Interviewer: The target is a bacterial adaptor protein ClpS core domain-containing protein: MSQTTLEPQIQDTDTGGSRWMVVIFNNDHNSADEVVNVIMEATACDIQEAYIEMWEAHTFGKASVHFAGHDECESVAAIISQIGVKTEVSLEWPE

The starting minibinder is: QSRRERDARLLRRINAQAEAGFPPAFQRTLRRVLREKPGYPPGVKVREVSVEVFAEVVREYMREQ

The two are predicted to dock like this:
């Protein structure tokens, strides 16, 4: 069976916890380098993480790239969308 | 977030990707890169590969595309 279930964070939820995520989707018009660079710019992650997230979107269709509060996720999604990558801001898990 | 926590998070992600199935061309690149690394005997499982080495495999694979 393929893995379709997100693993929720079951840590302390008072600080550092986040309920929102940014998902990016694969496309055929951005290069791998473009996607890696915009992920790093938008999320401030290191290059190794950005490659892994880009690879996941490339291979499996989509990837979660950021977990934060709603407004931060909207800001991240806006940056990534600037180069034409489809994004979605959604709750990390259903209520 | 500490480097150990970041590595643990990324390794869980990589293992989930492995269970979904890597493309055959990616598996060939993975084996080639690991063969050249000390500490990775034949038959090593993906969960035993460091984040750094896995990212290198991804980068090499994408360069080959």
């Amino acid at each position: 069976m393929s893995q379709t279930t997100l693993e929720p964070q079951i840590q302390d939820t008072d600080t550092g916890g986040s309920r929102w995520m940014v998902v990016i989707f694969n496309n055929d018009h951005n290069s791998a380098d473009e996607v890696v660079n915009v992920i790093m710019e938008a999320t401030a992650c290191d290059i190794q993480e950005a490659y892994i997230e880009m690879w996941e979107a490339h291979t499996f269709g989509k990837a979660s790239v950021h977990f934060a509060g709603h407004d931060e996720c909207e800001s991240v999604a806006a940056i990534i969308s600037q180069i034409g990558v489809k994004t979605e801001v959604s709750l990390e898990w259903p209520e | 977030q500490s480097r150990r926590e970041r590595d643990a998070r990324l390794l869980r992600r990589i293992n989930a990707q492995a269970e979904a199935g890597f493309p055959p061309a990616f598996q060939r690149t993975l084996r080639r890169v690991l063969r050249e690394k000390p500490g990775y005997p034949p038959g090593v499982k993906v969960r035993e590969v460091s984040v750094e080495v896995f990212a290198e495999v991804v980068r090499e694979y994408m360069r080959e595309q």

Designer: All structures and binding effects here are computed predictions, not experimental measurements.

Interviewer: How do the binder edits R6E, L10I and V51I affect affinity?

Designer: Predicted affinity falls sharply, and the start remains the reference. In the binder's first helix, R6 pairs with target D46 and hydrogen-bonds to Q48, while L10 rests against target E49. V51, in the third helix, only grazes the target. The variant cannot be placed reliably. Glutamate may be repelled by this acidic patch, but its effect isn't isolated.

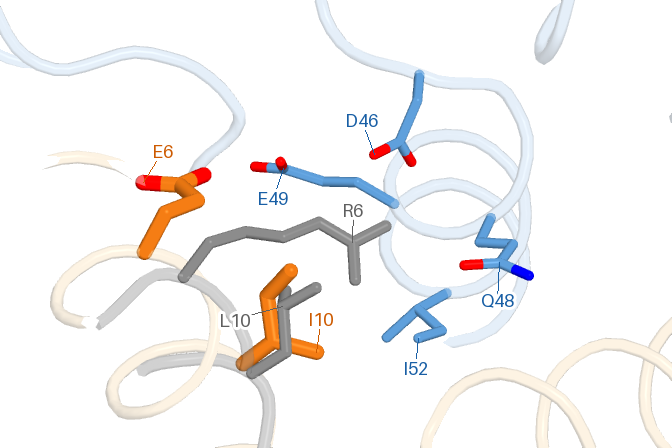
R6E and L10I overlaid on the earlier pose near target D46, Q48, E49 and I52, with old side chains gray, new ones orange and target residues blue. Throughout, dashed lines are the polar contacts of just the one model drawn; the text counts only contacts that most of the models share.

Interviewer: Does D7R enhance binding?

Designer: Yes, predicted binding improves, and this becomes the reference. The first-helix aspartate has no steady partner, whereas arginine forms salt bridges with target D46 and E49, which probably explains the gain. The pose also shifts: binder R6 trades target D46 and Q48 for C45 and E49, binder R9 leaves E49, and binder Q1 reaches target F67.

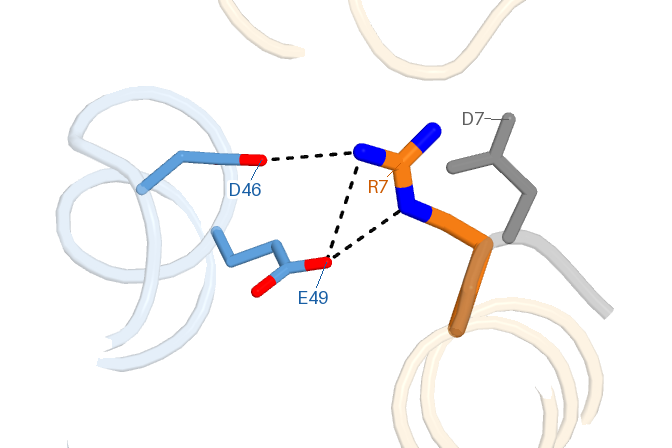
D7R beside target D46 and E49, with the old binder overlaid on the new pose.

Interviewer: Would a variant with Q1N, R4T and V58E bind less well than the reference?

Designer: Yes, far less well in the model, so it is dropped. No dependable pose emerges. In the reference, binder Q1 touches target F67, R4 has no lasting contact, and third-helix V58 lies against target Y51 and W55. Burying a charge against those rings is the likeliest problem.

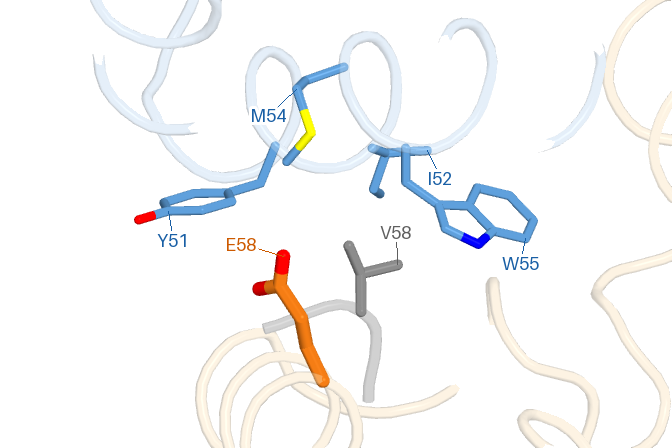
V58E overlaid on the earlier pose, with target Y51, I52, M54 and W55.

Interviewer: Are R6K, R9P and Q17D likely to harm binding?

Designer: Yes, severe harm is predicted, and the reference stays. Binder R6 pairs with target E49 and E53 and hydrogen-bonds to the V65 backbone; in a shifted pose, lysine just leans on F67. Binder R9 meets target F67 and E92, and Q17 meets target F60, but neither replacement keeps a steady contact. Proline may also disrupt the first helix.

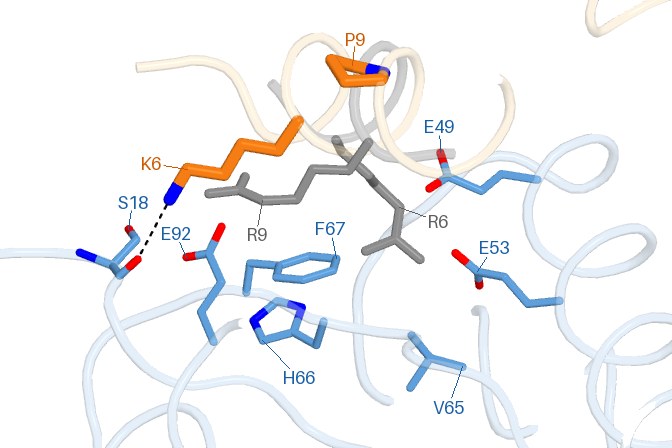
R6K and R9P near target E49, E53, V65, F67 and E92.

Interviewer: With Q1R, Y61W and M62F, does the binder hold on more tightly?

Designer: Seemingly not; its modelled grip loosens, so the edits are discarded. At the end of the third helix, W61 adds target H58, and F62 adds target A32 and W55. Meanwhile binder position 1 loses target F67. Broader contact doesn't guarantee improvement, and the edit responsible is unclear.

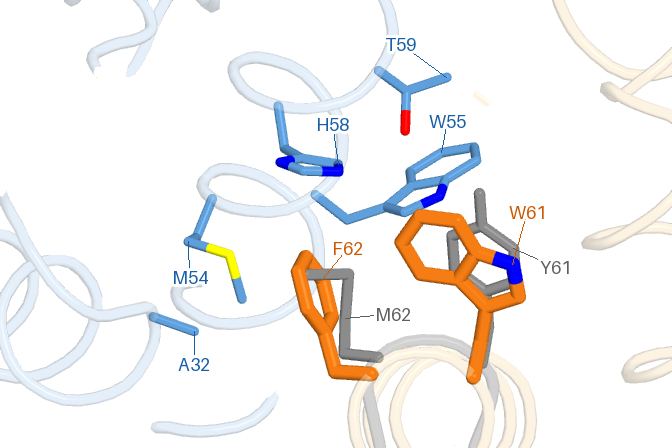
M62F and Y61W with target A32, M54, W55, H58 and T59.

Interviewer: If the V53A variant were made, would it lose grip?

Designer: No, its predicted grip stays about the same, and the reference keeps valine. Neither side chain at this third-helix position steadily touches the target, so trimming it presumably costs little.

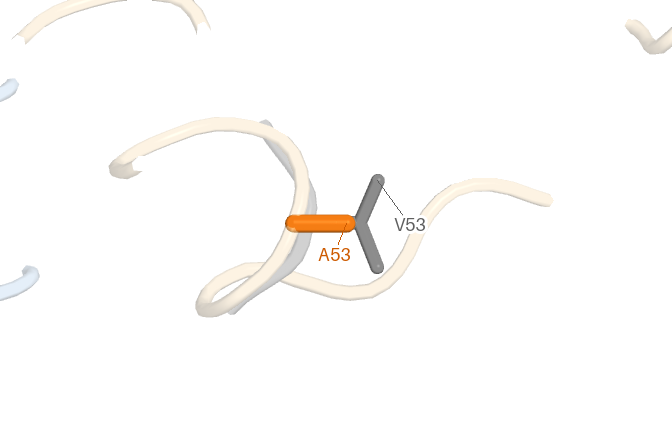
V53A, with no target residue close enough to draw.

Interviewer: What do R6D, R9Y and Q17W do to affinity?

Designer: Computed affinity drops steeply, so none is kept. Binder D6 only brushes target E49, and Y9 only brushes target F67; the arginines' salt bridges to E49, E53 and E92 are gone. Binder W17 spreads across target I52, W55, E56 and F60, but that apparently cannot replace the lost charge pairing.

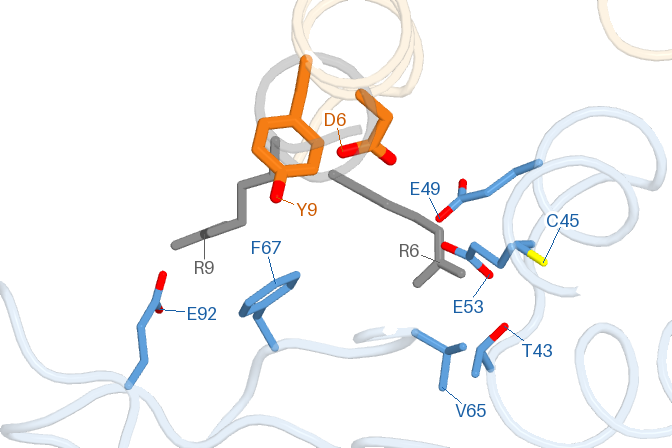
R6D and R9Y near target E49, E53, F67 and E92.

Interviewer: Do R3E, R4T and Q17E enhance binding?

Designer: No, predicted binding is essentially unaltered, and the reference stands. Binder E3 sits near target D46, which R3 only skimmed, and position 4 remains out of contact. Binder E17 keeps target F60 but approaches E56. Both glutamates face like charges without evident cost, suggesting these first-helix positions are fairly tolerant.

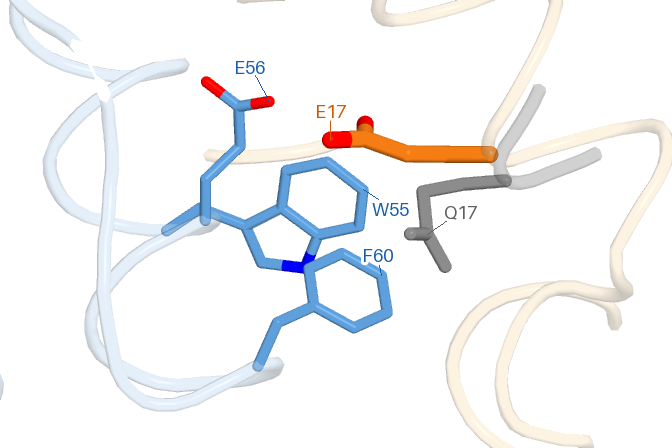
Q17E with target W55, E56 and F60.

Interviewer: Would the F54D variant bind less well?

Designer: Yes, it is expected to bind far less well, so phenylalanine stays. From the third helix, F54 presses against target I52 and W55; with aspartate, the binder has no trustworthy placement. This single edit argues strongly that the patch needs a nonpolar partner, which a short, charged side chain cannot supply.

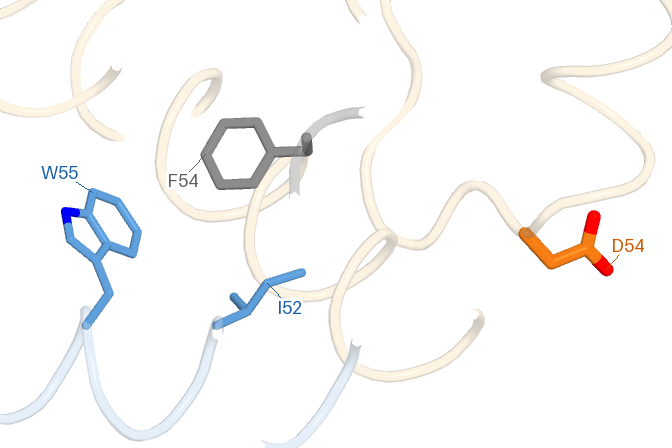
F54D overlaid on the earlier pose beside target I52 and W55.

Interviewer: Are L11Q, Q17R and M62F likely to be harmful?

Designer: No, they are predicted to help, and all three enter the reference. Binder R17 keeps target F60 and adds a salt bridge to E56. Binder F62 retains methionine's partners, target M54 and H58, and adds A32 and W55, although binder Y61 loses W55. Position 11 has no steady contact either way. Charge pairing and aromatic packing could both contribute, but M62F also appeared in a losing round, so it earns no separate credit.

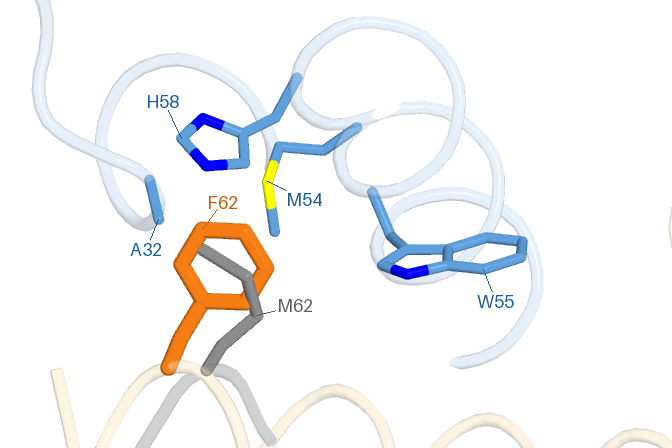
M62F among target A32, M54, W55 and H58.

Interviewer: Do T29A, V44F and K45E tighten the binder's hold?

Designer: Seemingly not; the computed hold weakens, and they are set aside. Position 29 is in the binder's second helix, and 44 and 45 are in a loop. None steadily engages the target before or after, so the contacts don't explain the loss.

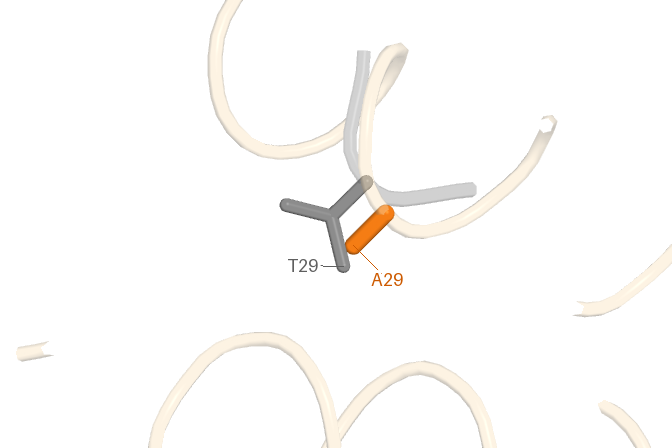
T29A, with no target residue near enough to show.

Interviewer: Would the binder lose grip with R9A, I14A and F62L?

Designer: Yes, its predicted grip loosens greatly, leaving the reference unchanged. Each edit shrinks an interface side chain: R9 reaches target F67 and E92, first-helix I14 touches target I52, and F62 covers target A32, M54, W55 and H58. The losses may add up, but there is no reliable pose to inspect.

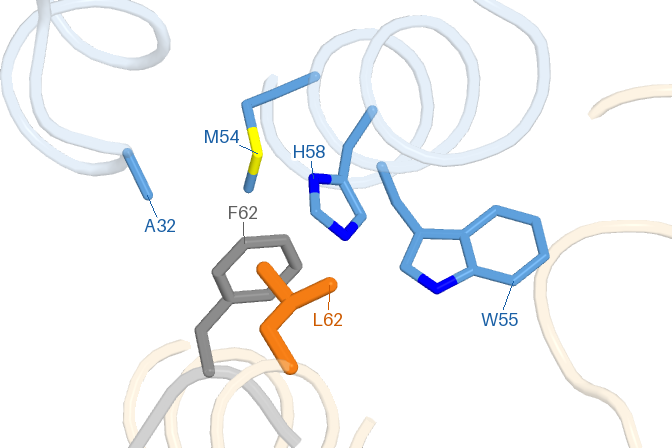
F62L with target A32, M54, W55 and H58.

Interviewer: How does affinity respond to F26Y, A55G and F62Q?

Designer: Modelled affinity decreases greatly, and the variant is dropped. Binder position 26, in the second helix, still meets target W55 as tyrosine. Binder A55 nestles against target Q48 and I52, which glycine hardly reaches, and Q62 keeps only target A32. Lost nonpolar packing is a plausible cause, and glycine may also loosen the third helix.

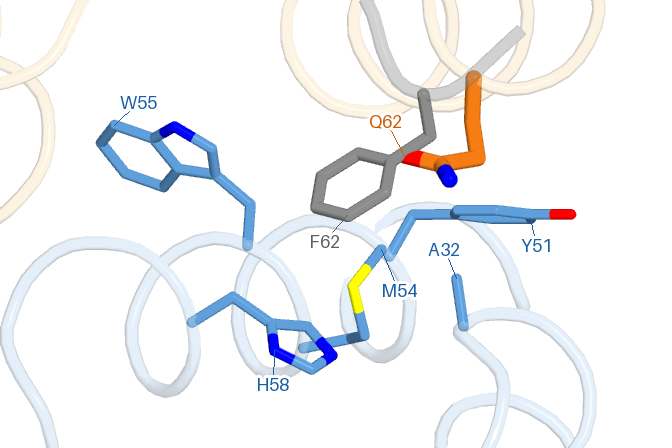
F62Q near target A32, Y51, M54, W55 and H58.

Interviewer: Is binding enhanced by R17N, E52D and F62W?

Designer: No, it is predicted to stay about level, so the reference remains. Binder N17 replaces the salt bridge to target E56 with a hydrogen bond and still touches F60. The shorter binder D52 mostly withdraws from target Q48, while W62 keeps phenylalanine's partners. These look like tolerable substitutes, though gains and losses could be cancelling.

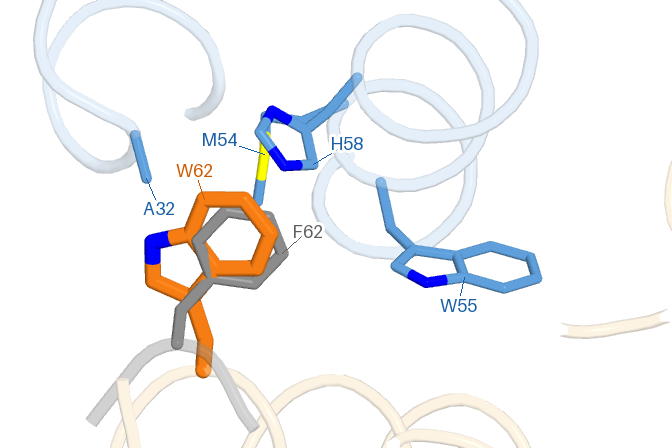
F62W among target A32, M54, W55 and H58.

Interviewer: Would I14V, R17K and A55V make it bind less well?

Designer: Yes, less well by prediction, so they aren't carried forward. Binder V14 still touches target I52, and V55 adds target Y51. Binder K17 lies against target W55 and F60 but lacks the E56 salt bridge, and binder R6 loses target C45 and E53. Since the previous round tolerated losing the E56 bridge, that alone is an unconvincing explanation.

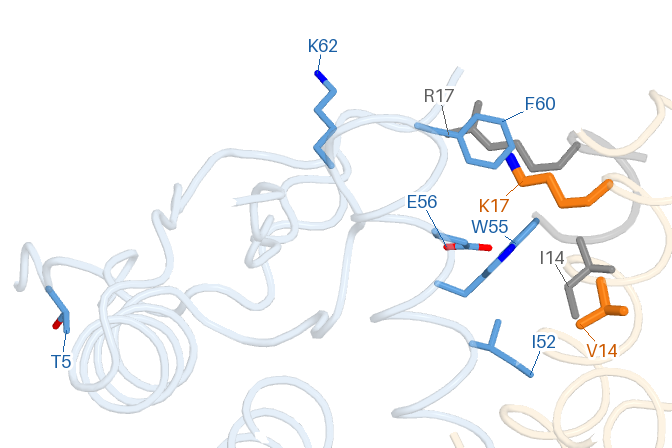
R17K and I14V near target I52, W55, E56 and F60.

Interviewer: Is harm likely from A20Q, V51L and R59K?

Designer: No, a benefit is predicted, and this becomes the reference. In the first helix, Q20 reaches target F60, where alanine had no steady contact. Binder L51 settles against target I52, which valine only grazed, and K59 preserves arginine's contact with target Y51. Longer reach at 20 and 51 may explain the gain, though neither edit is isolated.

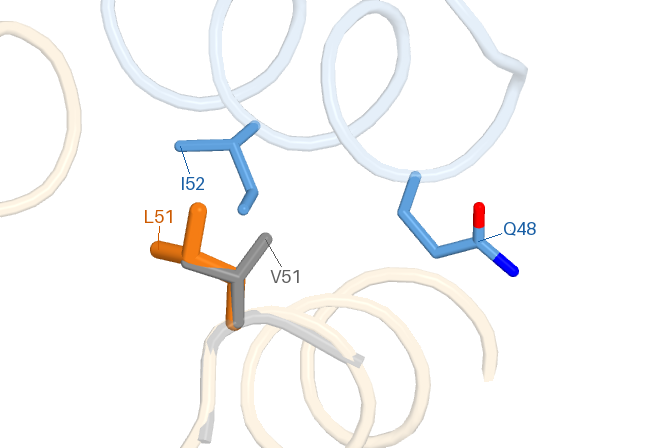
V51L beside target Q48 and I52.

Interviewer: Which design is best overall?

Designer: This last reference, carrying D7R, L11Q, Q17R, A20Q, V51L, R59K and M62F. It is predicted to bind far better than the start, with a confidently modelled interface. Its sequence is: QSRRERRARLQRRINARAEQGFPPAFQRTLRRVLREKPGYPPGVKVREVSLEVFAEVVKEYFREQ

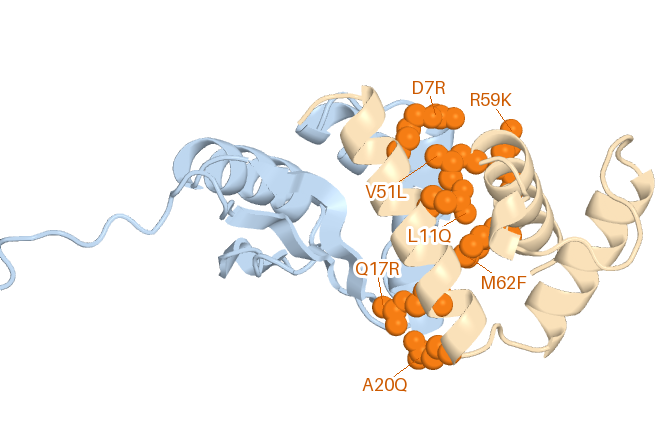
The final complex, with the target pale blue, the binder pale orange and side chains that differ from the start as orange spheres.

Interviewer: What does this target want from a binder?

Designer: The predictions favor positive charge along the first helix: R6 toward target E49 and E53, R7 toward D46 and E49, R9 toward E92, and R13 and R17 toward E56. The evidence is cleanest for R7, while position 17 appears more flexible.

They also favor nonpolar cover for target Y51, I52, M54 and W55, supplied by binder I14, F22, F26, L51, V58 and especially F54, with a large aromatic residue fitting at 62. Binder Q20 extends the interface at target F60.

They disfavor aspartate at binder position 54. Judging from combined edits, they also discourage acids at 6 or 58, proline or glycine in the contacting helices, and shrinking the side chains at 14 and 62.